The target is the Holliday junction resolvase RecU from Clostridium.

Target sequence: MKNEGKRFEEDFKKSIPEWCWCNRYKDGTANFGGTKNENVRFQAHNICDFEVLAEDKLFLLELKSYNGVSIPLSGIRKTQLEEMLKANEYKNIKPYFMFNFRPLQKIYAVKVENVQEFVIKAERKSIPVKWCIENGIELKGVKKKVRFKYNLEEFFKEI

Starting binder sequence: QVSAAFVRKLEDLAENNVPLLFLILMEMSIREIRSALRQSSNKKLRQFLEFMLRAKVRKARAAGHTEDEINHNM

The two are predicted to dock like this:
Amino acid sequence: MKNEGKRFEEDFKKSIPEWCWCNRYKDGTANFGGTKNENVRFQAHNICDFEVLAEDKLFLLELKSYNGVSIPLSGIRKTQLEEMLKANEYKNIKPYFMFNFRPLQKIYAVKVENVQEFVIKAERKSIPVKWCIENGIELKGVKKKVRFKYNLEEFFKEI
Amino acid sequence: QVSAAFVRKLEDLAENNVPLLFLILMEMSIREIRSALRQSSNKKLRQFLEFMLRAKVRKARAAGHTEDEINHNM
């Protein structure tokens, strides 16, 4: 039960098609070994969780997993949203939030500009799954014992 | 064709700013990407360059370019 969001991130990464290039941004935890990248680790420069090259497109993916049917806005960092919106100004860069509602065992891929619109207009402090159904793309998962495999092929090819 | 100094900047971007690296590589020719590959031992940049090279070569083939053009003139 602990680290269900980390399990989602691991299952998501394993679901990325082999024909894509993928890099996972580090979570900002200090690197206990004094590597050359220590300064990058201590700076809040992570734009998202994953970057994925698919054909001529760069996807910037932020993952949010919640055990409920509404995702709290407190889990969406203003600096991440701002950086993803800036990246969204470029053709061929595709920033998305991947909202995982664990009780439904589904992901909704939502464009960053739609999330921004919700945040600006919202009188609510959470993003309900109904809004994600109306404003996002459903990505299905298949349970393999206690882990999930998500079907991401069509998303990376078509978007 | 690309300078060693430029390749060092690409290596820095591969570690620190992948979106900017992507935008730069989208504008680079096949010849320039091959030139950068010959000059870099940075693993992350090489992976990115190899991926982008394959994508650009596939696009050139789809557009009707010959292997000779792709290997020597693009």
């Amino acid at each position: 039960m602990k680290n269900e969001g980390k399990r989602f991130e691991e299952d998501f990464k394993k679901s990325i098609p082999e024909w894509c290039w993928c890099n996972r941004y580090k979570d900002g935890t200090a690197n206990f070994g004094g590597t050359k990248n220590e300064n990058v680790r201590f700076q809040a420069h992570n734009i998202c969780d994953f970057e994925v090259l698919a054909e001529d497109k760069l996807f910037l993916l932020e993952l949010k997993s919640y055990n409920g049917v509404s995702i709290p806005l407190s889990g969406i960092r203003k600096t991440q949203l701002e950086e993803m919106l800036k990246a969204n100004e470029y053709k061929n860069i595709k920033p998305y939030f991947m909202f995982n509602f664990r009780p439904l065992q589904k992901i909704y891929a939502v464009k960053v500009e739609n999330v921004q619109e919700f945040v600006i207009k919202a009188e609510r402090k959470s993003i309900p799954v109904k809004w994600c159904i109306e404003n996002g793309i459903e990505l299905k998962g298949v349970k393999k014992k206690v882990r999930f495999k998500y079907n991401l092929e069509e998303f990376f090819k078509e978007i | 064709q690309v300078s060693a100094a430029f390749v060092r900047k690409l290596e820095d971007l591969a570690e620190n700013n992948v979106p900017l690296l992507f935008l730069i590589l989208m504008e680079m020719s096949i010849r320039e990407i091959r030139s950068a590959l010959r000059q870099s031992s940075n693993k992350k940049l090489r992976q990115f360059l190899e991926f982008m090279l394959r994508a650009k070569v596939r696009k050139a083939r789809a557009a009707g370019h010959t292997e000779d053009e792709i290997n020597h003139n693009m």

Every structure and binding outcome here comes from computation rather than experiment.

## Trial 1: F22L, L23V, F51G

F22L, L23V and F51G together: good idea or bad idea for binding? Bad idea; predicted affinity drops sharply. In the starting binder, Phe22 and Leu23 on helix 2 cover a patch including the target's Leu53, Leu58, Tyr90 and Ile93, while Phe51 on helix 4 meets its Cys20, Trp21 and Leu53. Shrinking all three probably removes too much hydrophobic surface, though the variant has no reliable modelled placement to inspect.

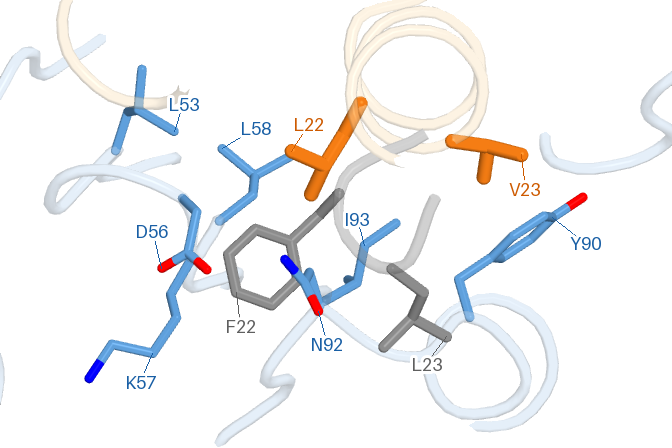
F22L and L23V, with old side chains gray, new ones orange, and target residues including Leu53, Leu58, Tyr90 and Ile93 blue. Dashes in these pictures mark polar contacts in a single prediction; a bond that most other predictions lack is treated as absent in the text.

## Trial 2: Q1H, K9Y, M26L

Is binding diminished by Q1H, K9Y and M26L? No, it is predicted to be about the same, and the starting design remains the current lead. Binder positions 1 and 9 make no lasting contact before or after. On helix 2, Met26 touches the target's Asp56, whereas Leu26 meets its Lys91 and Asn92, apparently an even trade.

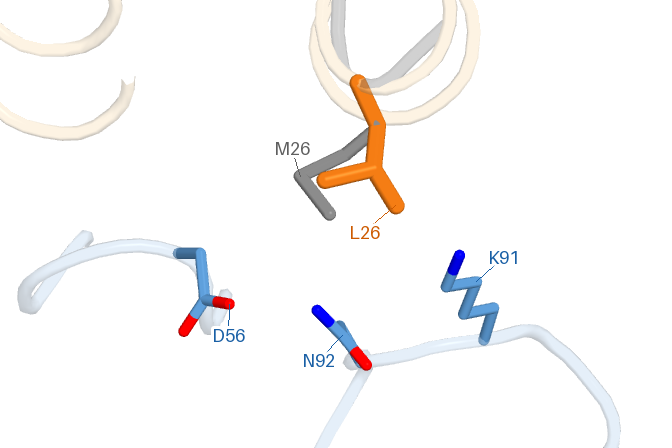
M26L near target Asp56, Lys91 and Asn92, with the old binder overlaid on the new pose.

## Trial 3: F51H

Relative to the current lead, is F51H a tighter or a looser binder? Tighter, by prediction, so the edit is kept. Histidine retains contact with the target's Cys20 and Trp21 but leaves its Leu53. The benefit may arise elsewhere: the binder's Val18 now reaches target Trp21 and Leu58, and the binder's Lys44 hydrogen-bonds to target Asn23.

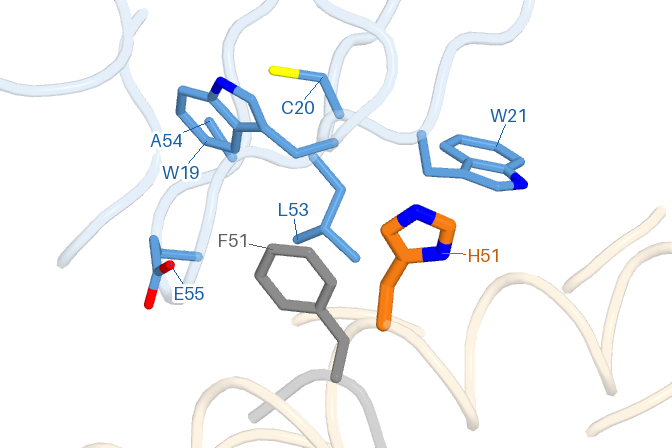
F51H beside target Cys20, Trp21 and Leu53.

## Trial 4: L23M

Quick check on L23M: gain, loss or wash? A predicted loss. Both side chains lie against the target's Tyr90 and Ile93, but methionine gives up leucine's contact with target Phe42, and the binder's Lys44 parts from target Asn23. Branched leucine may fit here better than a flexible chain.

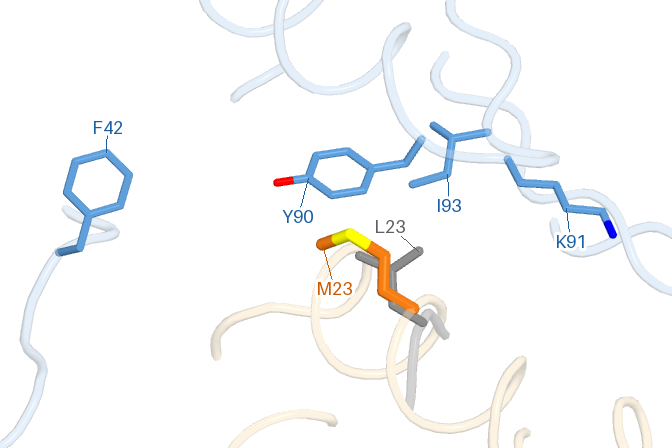
L23M among target Phe42, Tyr90 and Ile93.

## Trial 5: M26L, H51W, A55V

Any binding penalty from M26L, H51W and A55V? None; the prediction is a bonus, and all three enter the current lead. Trp51 spreads across the target's Cys20, Trp21, Leu53 and Ala54 and hydrogen-bonds to its Glu55 backbone, as suits a broad ring bearing an NH. Val55 touches target Glu55 and Asp56, where alanine reaches only Glu55. Leu26 stays against target Asn92 but leaves Asp56, which gains a salt bridge with the binder's Lys59. Together these changes seem to outweigh losing binder Lys44's hydrogen bond, though no single edit can take the credit.

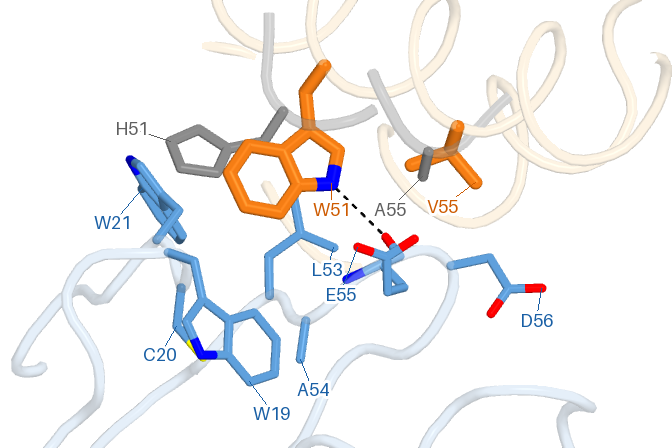
H51W and A55V beside target Cys20, Trp21 and Leu53 through Asp56.

## Trial 6: F48I

Is F48I a poorer binder than the current lead? Yes, far poorer in the prediction. Isoleucine on helix 4 still touches the target's Trp21 and Leu53, but the binder's Trp51 loses its hydrogen bond. Phenylalanine's flat ring may both fill this site better and help seat that neighbour.

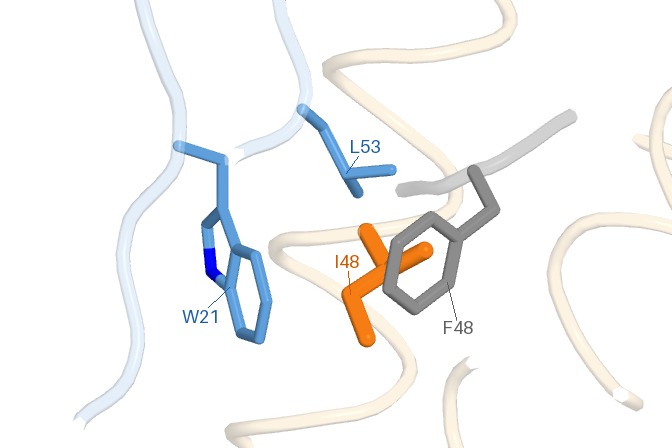
F48I against target Trp21 and Leu53.

## Trial 7: P19L, W51T, R58Y

How about P19L, W51T and R58Y: good idea or bad? Bad; computed binding falls steeply, and the binder shifts. Position 19 on helix 2 trades the target's Leu58 for its Ile93. Of tryptophan's partners, Thr51 keeps only target Leu53, and Tyr58 on helix 4 forfeits arginine's salt bridge to target Glu55. Any of these could contribute.

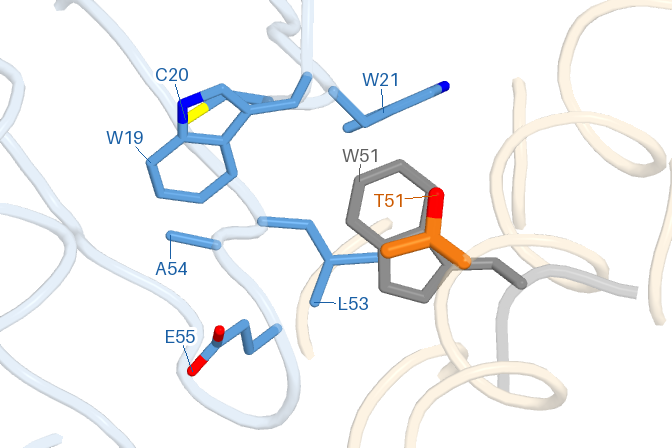
W51T beside target Cys20, Trp21, Leu53 and Glu55.

## Trial 8: L26D

Is binding diminished in the L26D variant? Yes, predicted binding is greatly diminished. Leucine rests against the target's Asn92, which aspartate only grazes. A short, charged side chain is probably a poor substitute for that nonpolar contact.

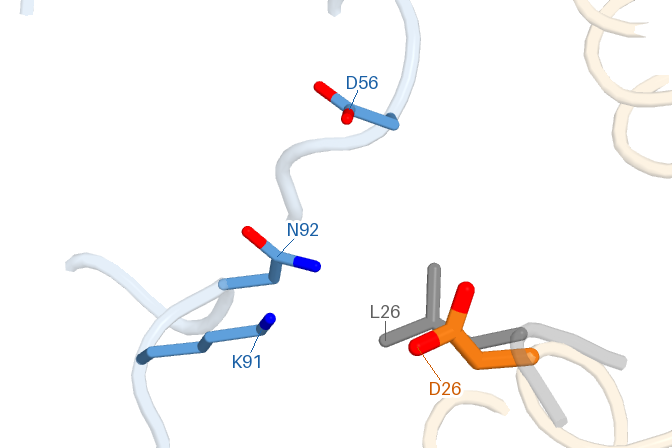
L26D near target Asp56, Lys91 and Asn92.

## Trial 9: N17T

Does N17T make a tighter or a looser binder? Neither; expected affinity roughly matches the current lead, which stays. Neither residue at this binder loop position steadily engages the target, which likely explains the indifference.

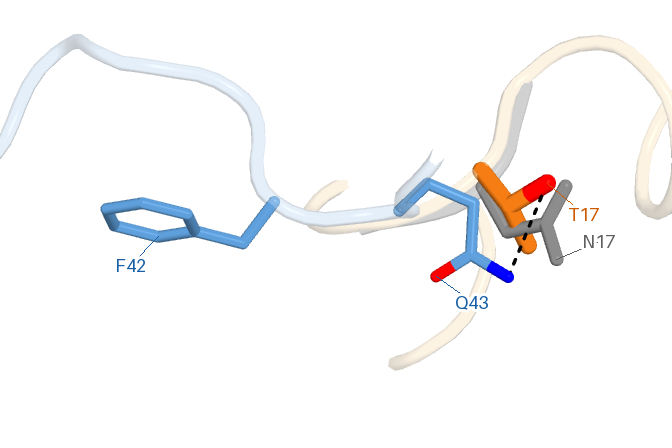
N17T with target Phe42 and Gln43.

## Trial 10: P19D, W51Q, R58F

P19D, W51Q and R58F: gain, loss or wash? A large predicted loss, with no dependable bound arrangement. The old contacts suggest why: a charge replaces the proline touching target Leu58, the broad ring against target Trp21 disappears, and phenylalanine cannot form a salt bridge with target Glu55. These effects cannot be separated here.

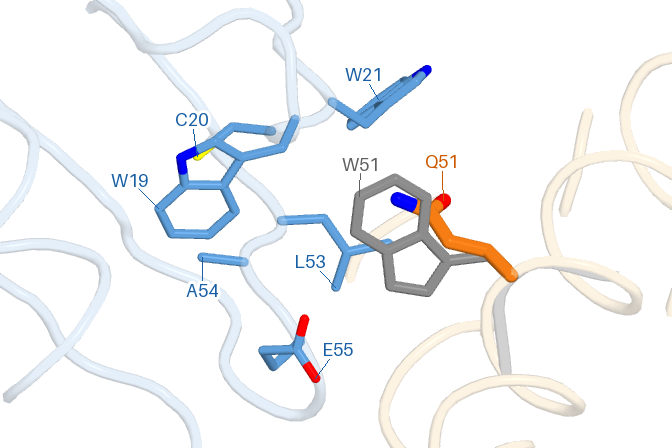
W51Q overlaid on the earlier design's pose, near target Trp21, Leu53 and Glu55.

## Trial 11: P19I

Any penalty from P19I alone? Yes, a heavy one is predicted. Isoleucine meets the target's Leu60 and Ile93 instead of Leu58, and the binder's Val18 loses target Trp21. A new salt bridge from binder Lys44 to target Glu51 does not rescue it. Proline's compact shape or rigid backbone may matter more than hydrophobic bulk.

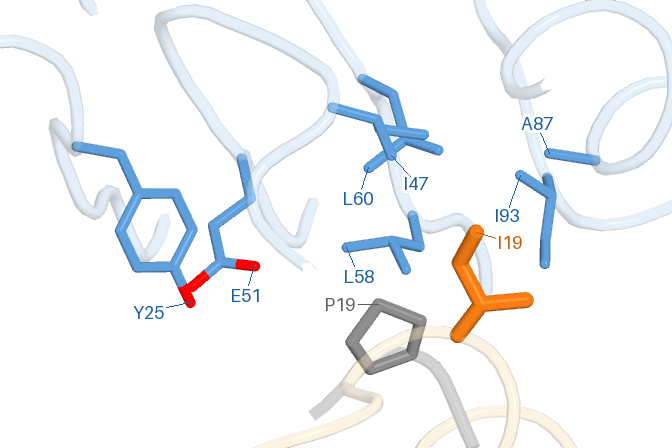
P19I among target residues including Leu58, Leu60 and Ile93.

## Trial 12: L26N

Is L26N a poorer binder than the current lead? Yes, it is modelled as much poorer. Like aspartate, asparagine hardly reaches leucine's partner, the target's Asn92. Since asparagine is neutral, charge alone cannot explain both results; the position seems to need nonpolar surface.

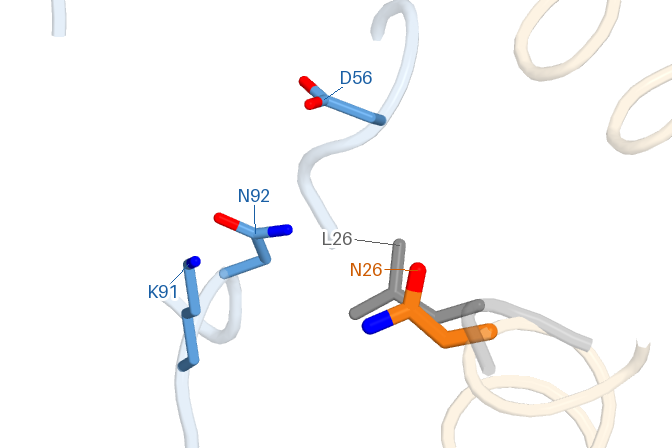
L26N near target Asp56, Lys91 and Asn92.

## Trial 13: F22T, Q47S, F48W

Is combining F22T, Q47S and F48W a good idea for binding? No; predicted affinity plunges, and no trustworthy complex emerges. The binder's Gln47 only brushes target Trp21, so suspicion falls on the other edits. Threonine may leave Phe22's site around target Leu58 underfilled, while Trp48 may crowd target Trp21 and Leu53.

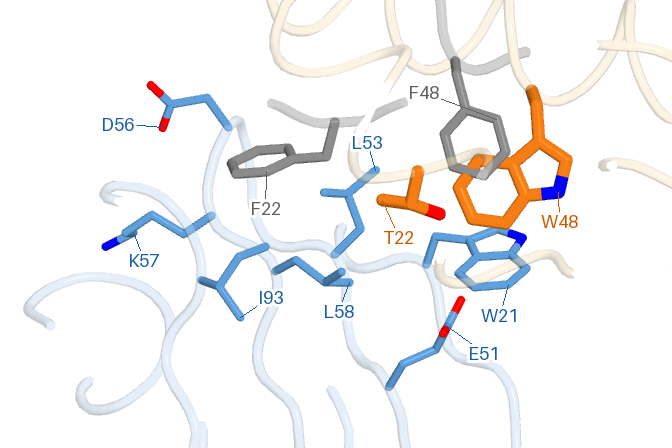
F22T and F48W with target Trp21, Leu53, Leu58 and Ile93.

## Trial 14: N42H

Does N42H diminish binding? Yes, computed binding weakens. This binder loop position has no stable target contact either way, yet the binder moves and its Val18 leaves target Trp21. The contacts do not explain why.

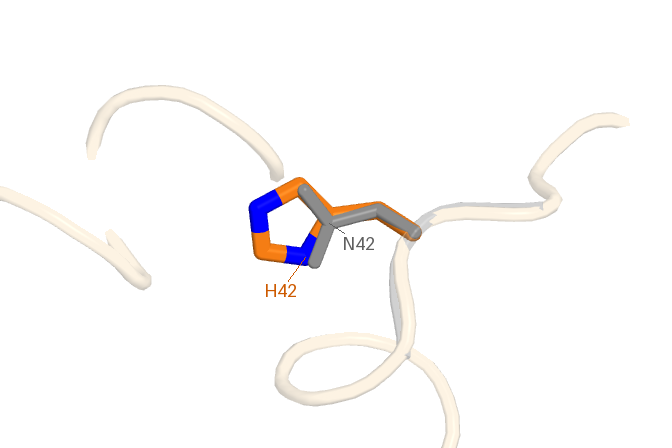
N42H, with the old binder overlaid on the new pose and no target residue near enough to draw.

## Trial 15: L20E, W51H, N71D

With L20E, W51H and N71D, is binding tighter or looser? Neither, by prediction, so the current lead stands. Unlike leucine, Glu20 on helix 2 engages the target, touching its Val40 and forming a salt bridge and a backbone hydrogen bond with its Arg41. His51 keeps target Leu53 and the bond to Glu55 but loses Cys20, Trp21 and Ala54. Binder position 71 remains unengaged. Gains and losses plausibly cancel.

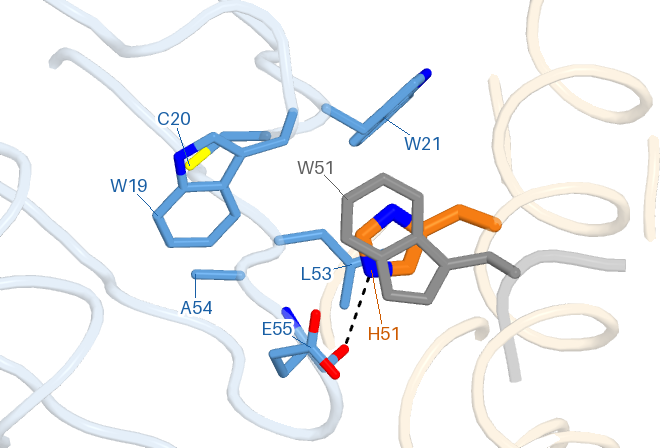
W51H beside target Cys20, Trp21, Leu53 and Glu55.

## Trial 16: V55I, R58E, K59E

A quick check on V55I, R58E and K59E: gain, loss or wash? A severe predicted loss. Ile55 keeps valine's partners, the target's Glu55 and Asp56. Binder positions 58 and 59, however, now present negative charges to those same acids, so repulsion in place of salt bridges is the likely cause.

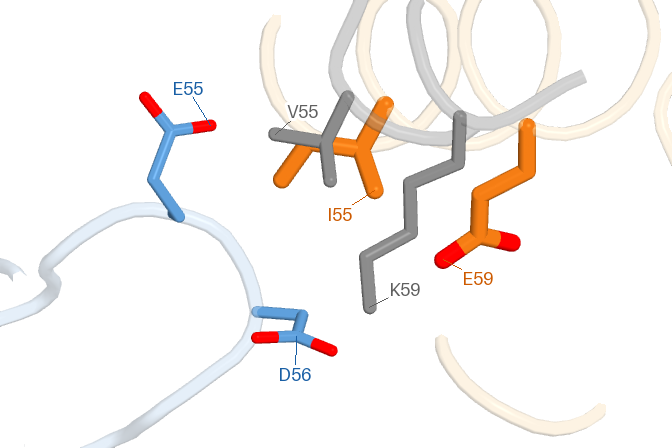
V55I and K59E opposite target Glu55 and Asp56.

## Trial 17: N16L, F22L, F48N

Do N16L, F22L and F48N make a poorer binder? Yes, a far poorer one is predicted, and its position on the target is uncertain. Asn16 on binder helix 1 has no persistent contact to lose. Removing the rings of Phe22 and Phe48, which both lean on target Leu53, probably matters more.

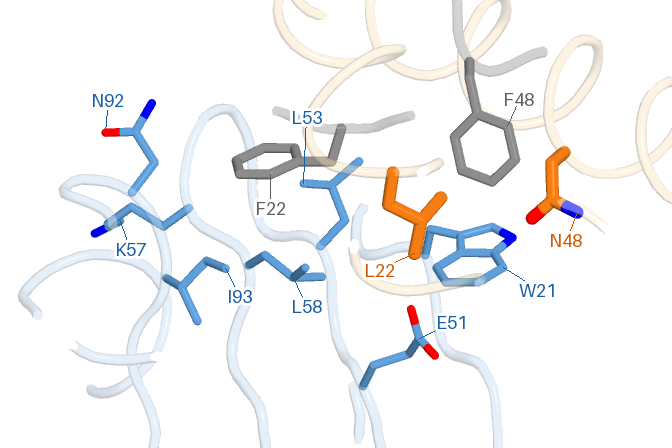
F22L and F48N with target Trp21, Leu53, Leu58 and Ile93.

## What does this target want?

The best design comes from trial 5. It differs from the start by M26L, F51W and A55V and is predicted to bind far better.

Final binder sequence: QVSAAFVRKLEDLAENNVPLLFLILLEMSIREIRSALRQSSNKKLRQFLEWMLRVKVRKARAAGHTEDEINHNM

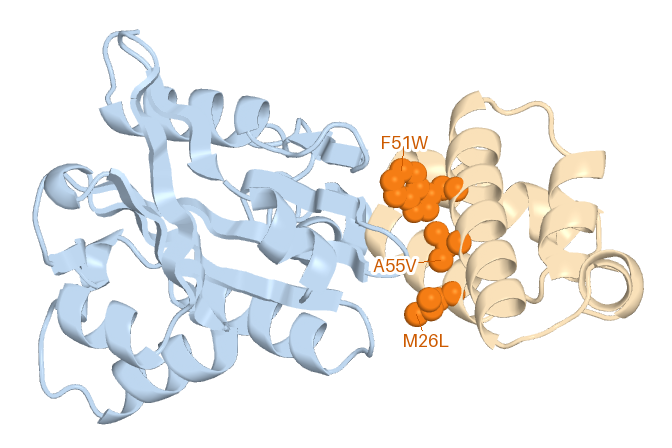
The final complex, with the target pale blue, the binder pale orange and side chains that differ from the start as orange spheres.

The predictions favor an aromatic core on the binder: Phe22 against the target's Leu53, Leu58 and Ile93, and Phe48 and Trp51 against its Trp21 and Leu53. At binder position 51 they favor a ring able to donate a hydrogen bond, with histidine also serviceable. Around this core, the binder does best with compact Pro19, nonpolar Val18, Leu23, Leu26 and Val55, and positive Arg58 and Lys59 facing the target's Glu55 and Asp56.

Single edits argue against the binder carrying isoleucine at 19 or 48, methionine at 23, short polar residues at 26, or histidine at 42. Combined edits suggest, less directly, avoiding smaller nonaromatic residues at 22 and 51 and acidic ones at 58 and 59.